The target was a bacterial HPr domain-containing protein.

Target sequence: MITKNITVDPASVADASTTAMLVQIASQFDSSIHVKYGERQFNAKSIMGMMTLGITPGAEIAVTADGSDEQGAIDRISDFLSAK

Starting binder sequence: SFAERRAELRALVRKFYESMMAVLKKLKDGKASPGMKKKYKEFVRNQIKDFEDDLEELKEKSKDDKEDKKAVEEAKELFEERKKVLEKEIEKAQ

The two are predicted to dock like this:
């Protein structure tokens, strides 16, 4: 189980497709993936949940991945949200 | 309240619709290979199904609250209208 704190780069979330793309990325992995923003936490593979969460530019979030591909999941999501 | 719940659910449907349209717009830019177009179309179809399933779950959770049930039913009606548009846009993204 890996948890990484990520500051969301404004460039990463510049358009309406960003939440959908994040869900698409998370769905590629077998690991359980959750995103915490403030006091709220949601399954990163749920588009309704992630849209309810409402991640904004510059948000500080915690991403937790737990599973066989957890490191790959964390790296890929971190790269996406950090505009790398 | 009913008004707040109704507004919240309709906003989620609109946000979902706008997100899916933004994904489909990326296909129209002419940069995507045929394989990528197929992958993104399948992604959008899967998200439509997942969102529809989530709305059905909300409907079940709202069975004992008439105001909540009505708000969920109205959101599902809006979603069906937006779903039809999205499905047409998926076919146009050839």

All structures and binding effects described here were inferred by computation, and none was measured.

## Round 1: positions 51 and 55

The binder received valine in place of Phe51 and asparagine in place of Leu55. Both original residues lay in its second helix and packed against Met48, in a helix of the target.

Predicted binding was reduced, and the starting design remained the current lead. The variant could not be placed reliably on the target. A smaller side chain and a polar one probably made a poorer surface for the hydrophobic methionine.

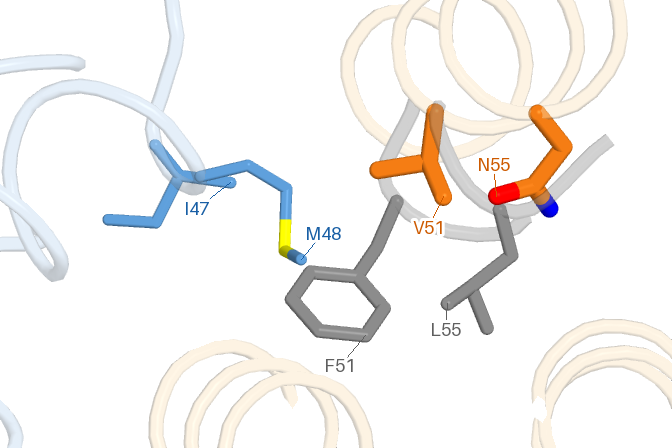
Valine at 51 and asparagine at 55 near target Ile47 and Met48, with old side chains in gray, new ones in orange and target residues in blue. These views use one predicted model apiece and draw its polar contacts as dashes; a bond that most other predictions lack is treated as absent in the text.

## Round 2: positions 54 and 55

Tyrosine was put in place of Asp54 and phenylalanine in place of Leu55, both of which had touched target Met48.

The pair was predicted to be roughly harmless, but was not kept. Tyr54 still met the methionine, whereas Phe55 found no lasting partner. Binder Ser19 and Met20 gained packing against target Ile47, and binder Tyr40 against target Gln24. Meanwhile, contacts with the target's loop residues Asp15 and Ala16 were lost, so gains and losses may have cancelled.

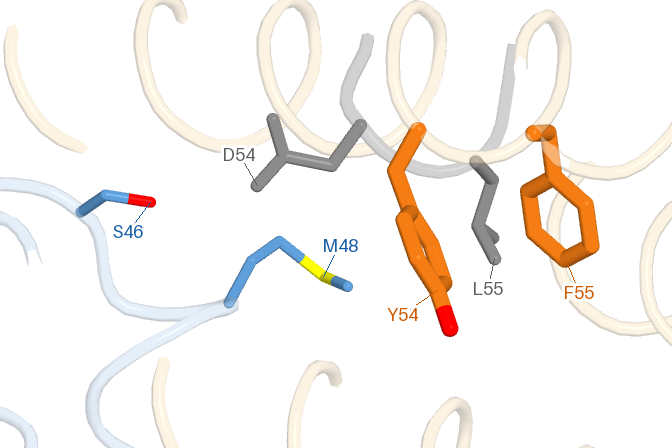
Tyrosine at 54 and phenylalanine at 55, with target Ser46 and Met48.

## Round 3: positions 18 and 58

This variant carried leucine in place of Glu18, a first-helix residue that grazed target Ala16, and methionine in place of Leu58, which rested on target Met48.

Predicted affinity decreased, and the current lead stood. Both new residues made the same contacts as the old ones, which left the decrease unexplained.

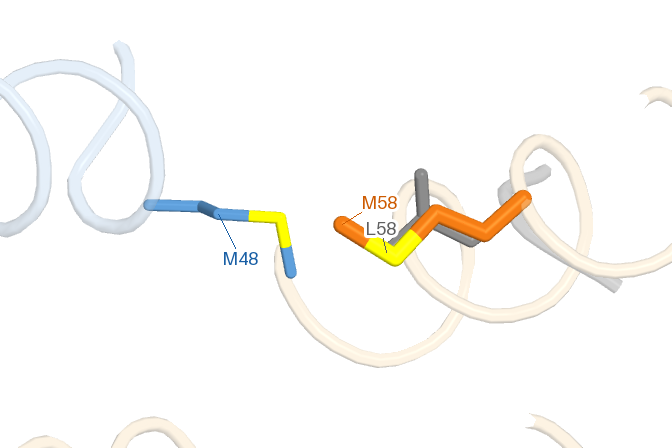
Methionine at 58 beside target Met48.

## Round 4: positions 12 and 15

The first helix received serine in place of Leu12 and leucine in place of Lys15. Both had packed against target Met51, and the lysine had also hydrogen-bonded to its backbone.

The mutations were predicted to be very harmful and were discarded. No dependable binding mode emerged. Serine offers little hydrophobic surface and a leucine side chain cannot donate a hydrogen bond, so either could have loosened the hold on target Met51.

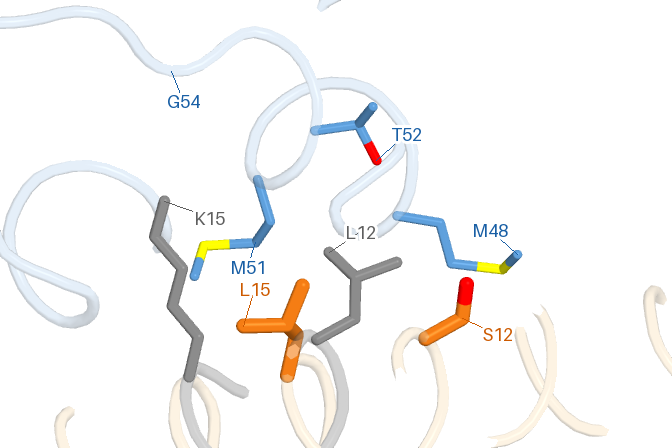
Serine at 12 and leucine at 15, with target Met48, Met51 and Thr52.

## Round 5: positions 55 and 58

Valine was tried in place of Leu55 and tyrosine in place of Leu58, altering neighboring helical turns that touched target Met48.

The current lead was retained, as predicted binding was reduced. The variant's position on the target was uncertain. Valine's shorter reach and weaker helix preference, or tyrosine's bulk, may have been responsible.

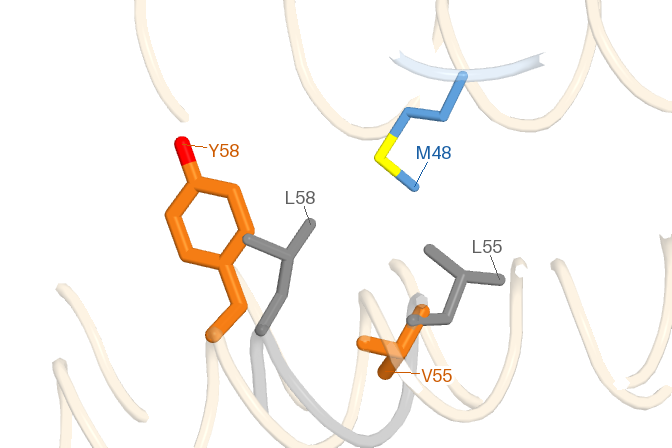
Valine at 55 and tyrosine at 58 near target Met48.

## Round 6: positions 12 and 47

The binder took lysine in place of Leu12, which touched target Met51, and glutamate in place of Gln47, a second-helix residue lying against target Ile47.

Predicted affinity decreased sharply, and neither mutation was kept. The complex could not be modelled with confidence. Each mutation put a charge beside a hydrophobic target residue, where shedding water would probably be costly.

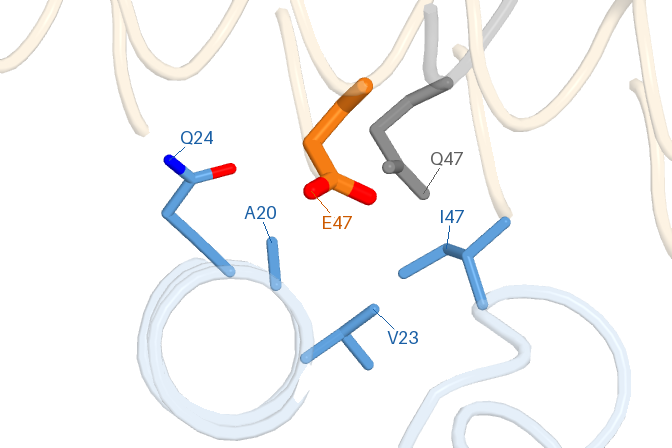
Glutamate at 47, with target Ala20, Val23, Gln24 and Ile47.

## Round 7: positions 43 and 55

This round used tyrosine in place of Phe43, which lay against Ala20 and Gln24 in a target helix, and lysine in place of Leu55, which touched target Met48.

Predicted binding was greatly reduced, leaving the current lead in place. No convincing arrangement of the two proteins was found. The added hydroxyl or the added charge may have been poorly accommodated where a nonpolar side chain had packed.

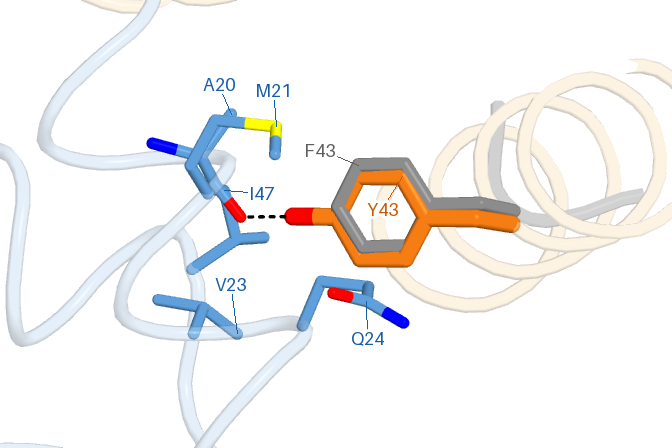
Tyrosine at 43, with target Ala20, Met21, Val23 and Gln24.

## Round 8: positions 12 and 19

Glutamine was introduced in place of Leu12, beside target Met51, and glycine in place of Ser19, which hydrogen-bonded to the backbone of target Ala16.

The combination was predicted to be harmful and was dropped. How it would sit on the target was unclear. Glutamine is more polar than leucine, and glycine both removes a packing surface and tends to destabilize helices, so either could have contributed.

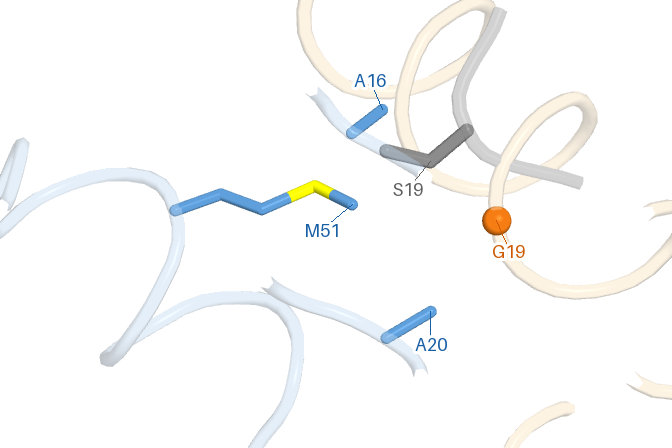
Glycine at 19 near target Ala16, Ala20 and Met51.

## Round 9: positions 15 and 40

The mutations were arginine in place of Lys15, which packed against target Met51 and bonded to its backbone, and methionine in place of Tyr40, a second-helix residue touching target Met21.

Predicted binding was improved, and this variant became the current lead. Arg15 preserved the lysine's interactions, while Met40 reached target Gln24 as well as Met21. Binder Lys26 also gained a hydrogen bond to target Ser17. The flexible methionine may have fitted better than the rigid ring, although its effect could not be separated from the arginine's.

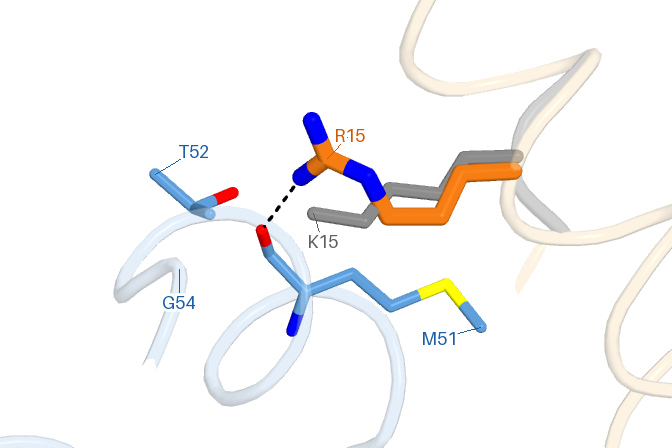
Arginine at 15, with target Met51, Thr52 and Gly54.

## Round 10: positions 16 and 51

The current lead was given leucine in place of Phe16, which touched target Ile47 and Met51, and tyrosine in place of Phe51, which touched target Met48.

A large decrease in predicted affinity ruled the pair out. The model settled on no trustworthy complex. Shrinking one side chain and adding a hydroxyl to the other probably disturbed packing against this hydrophobic patch.

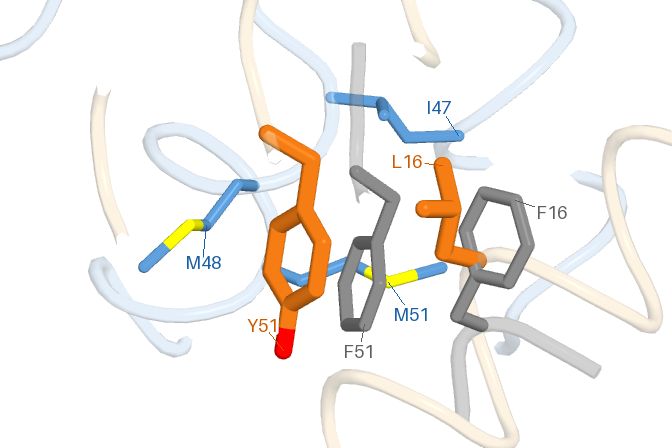
Leucine at 16 and tyrosine at 51, with target Ile47, Met48 and Met51.

## Round 11: positions 47 and 53

Alanine was put in place of both Gln47, which lay against target Ile47, and Asp53, a second-helix residue with no consistent target contact.

The pair was predicted to be helpful and entered the current lead. Ala47 only brushed target Ile47, and Ala53 stayed out of contact. Elsewhere, binder Phe51 gained packing against target Ile47, binder Ser19 against target Met51, and binder Val23 against target Ser17, while binder Phe16 lost target Met51. Removing the glutamine may have let the surfaces settle together, and alanine at either site may have steadied the helix.

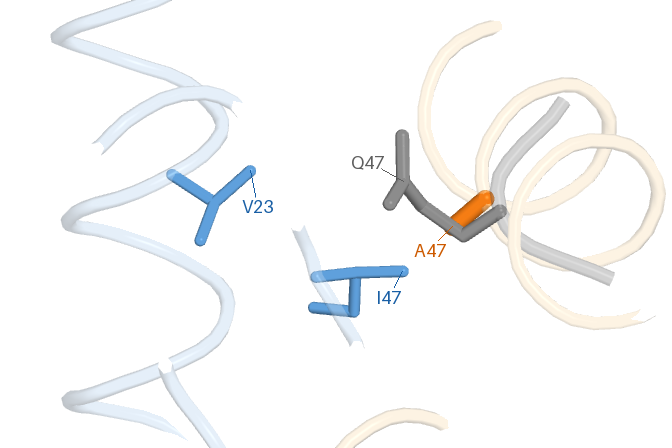
Alanine at 47 near target Val23 and Ile47.

## Round 12: positions 20, 51 and 58

This variant had glutamine in place of Met20, tryptophan in place of Phe51 and phenylalanine in place of Leu58. The methionine had lightly touched target Ala20, Ile47 and Met51. Phe51 had packed against target Ile47 and Met48, and Leu58 against the latter.

Predicted binding was severely reduced, so the current lead stayed. The variant had no well-defined placement. Larger rings may have crowded target Met48, or glutamine may have been too polar for its surroundings.

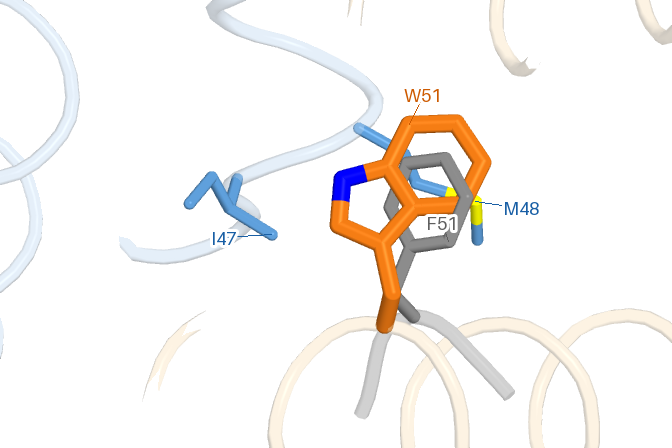
Tryptophan at 51 beside target Ile47 and Met48.

## Round 13: positions 19, 36 and 54

The binder received alanine in place of Ser19, tyrosine in place of Met36 and alanine in place of Asp54. The serine had bonded to the backbone of target Ala16 and touched target Met51. Met36, in the second helix, had no regular partner, and the aspartate lay against target Met48.

Predicted affinity increased, and all three mutations passed into the current lead. Ala19 gave up the hydrogen bond but still packed against target Met51, Ala54 kept target Met48, and Tyr36 grazed target Met21. Nonpolar, helix-favoring alanines plausibly suited the methionines better, though no mutation was tested alone.

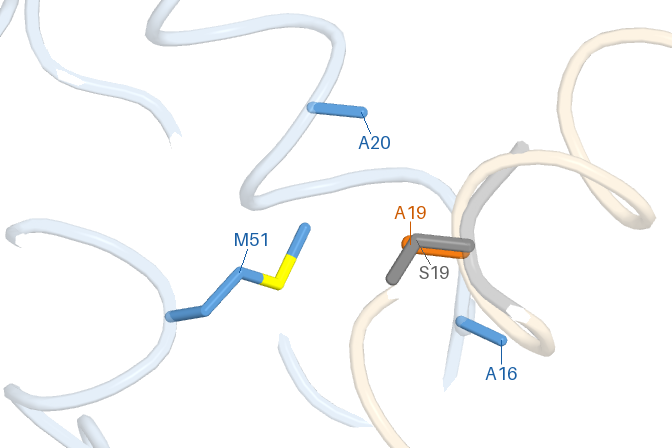
Alanine at 19, with target Ala16, Ala20 and Met51.

## Round 14: positions 39, 40 and 51

The second helix took glutamine in place of Lys39, arginine in place of Met40 and valine in place of Phe51. These had, respectively, skimmed target Gln24 and Gln28, packed against target Met21 and Gln24, and covered target Ile47 and Met48.

The set was predicted to be strongly harmful and was rejected. No reliable complex was obtained. As in round 1, valine probably covered too little of the patch, and arginine's charge may have been unfavorable beside target Met21.

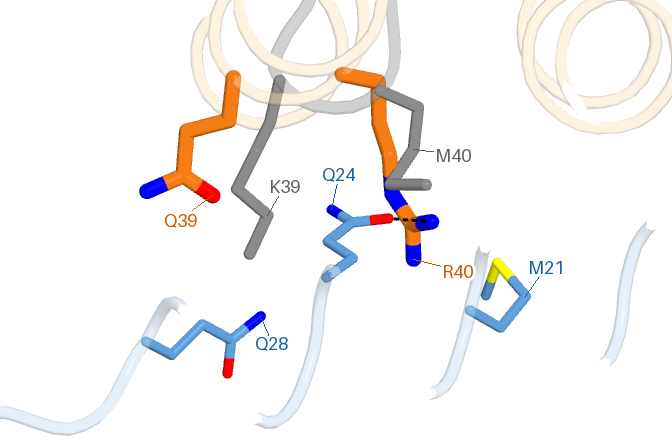
Glutamine at 39 and arginine at 40, with target Met21, Gln24 and Gln28.

## Round 15: positions 59 and 60

Leucine was tried in place of Lys59 and lysine in place of Glu60, second-helix residues that made no persistent contact with the target.

Predicted binding was essentially unchanged, and the mutations were not adopted. The new side chains also stayed clear of the target, which likely explained their small effect.

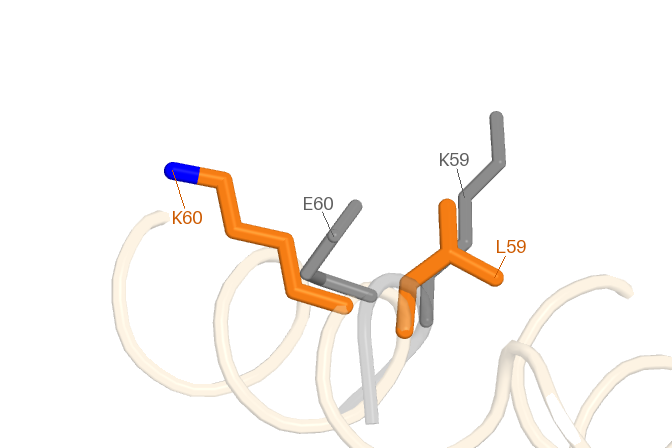
Leucine at 59 and lysine at 60, with no target residue near enough to be drawn.

## Round 16: positions 15, 18 and 43

The mutations were glutamine in place of Arg15, phenylalanine in place of Glu18 and alanine in place of Phe43. The arginine had packed against and hydrogen-bonded to target Met51, and the glutamate had brushed target Ala16. The ring had rested on target Ala20, Val23 and Gln24.

Predicted affinity decreased steeply, and the current lead was kept. The variant's binding mode remained unresolved. Alanine probably left a gap where the ring had been, and the shorter glutamine may not have reached the target backbone.

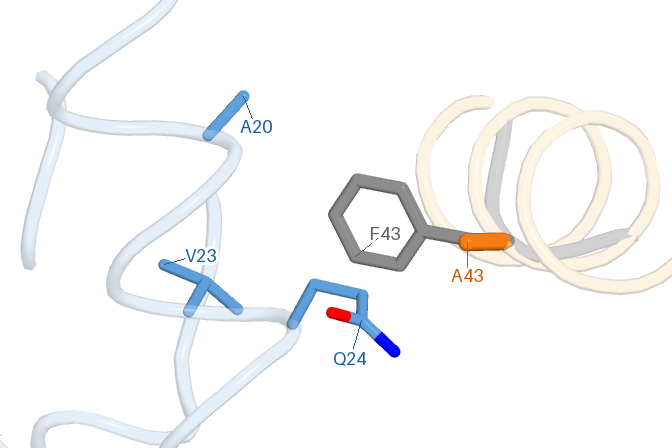
Alanine at 43, with the variant overlaid on the earlier design's pose, near target Ala20, Val23 and Gln24.

## Round 17: positions 12, 19 and 47

This variant carried methionine in place of Leu12, serine in place of Ala19 and tyrosine in place of Ala47. The leucine had packed against target Met48, Met51 and Thr52, Ala19 had touched target Met51, and Ala47 had just reached target Ile47.

Predicted binding was greatly reduced, and the mutations were set aside. The binder could not be positioned with any certainty. Serine had been tolerated at 19 in earlier leads, so tyrosine's bulk or methionine's different shape seemed the likelier cause.

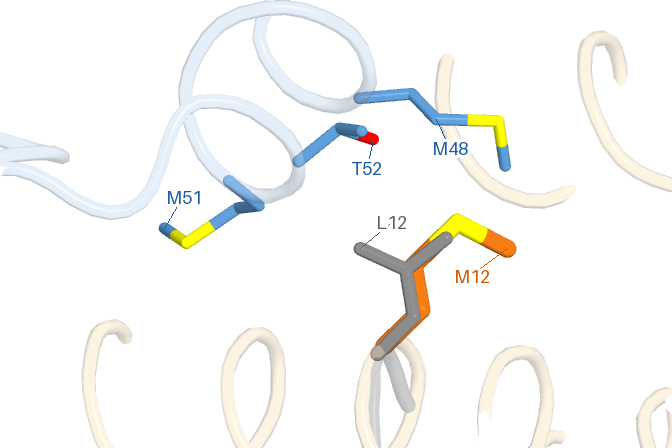
Methionine at 12, with the variant overlaid on the earlier design's pose, near target Met48, Met51 and Thr52.

## The final design

The best design was the lead from round 13, which combined Arg15, Ala19, Tyr36, Met40, Ala47, Ala53 and Ala54. Its predicted binding was greatly improved over the start, and its interface was modelled with confidence.

Final binder sequence: SFAERRAELRALVRRFYEAMMAVLKKLKDGKASPGYKKKMKEFVRNAIKDFEAALEELKEKSKDDKEDKKAVEEAKELFEERKKVLEKEIEKAQ

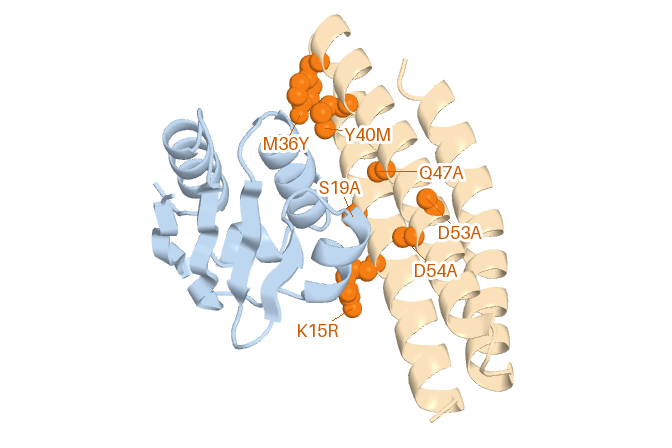
The whole final complex, with the target in pale blue, the binder in pale orange and the side chains that differ from the start as orange spheres.

## What the target wants from a binder

The predictions favored closely fitted hydrophobic cover for target Ile47, Met48 and Met51, supplied by binder Leu12, Phe16, Phe51 and Leu55, with small alanines at 19 and 54 and another at 47 leaving room. Against target Ala20, Met21, Val23 and Gln24, they favored the binder's Phe43 ring and flexible Met40. Polar anchoring came from long, basic binder residues: Arg15 reached the backbone of target Met51, and Lys26 formed a salt bridge with target Asp15 and a hydrogen bond with target Ser17. Beside them, binder Ala22 and Val23 packed against the target's Ala16–Ser17 segment.

The predictions disfavored variants that put charged or polar groups at these hydrophobic contacts, shortened the side chain at 15, or placed a large ring at 47. Every variant that replaced binder Leu12, Phe16, Phe43, Phe51 or Leu58 had lower predicted affinity. Because mutations always came in groups, these preferences remained inferences about the individual positions.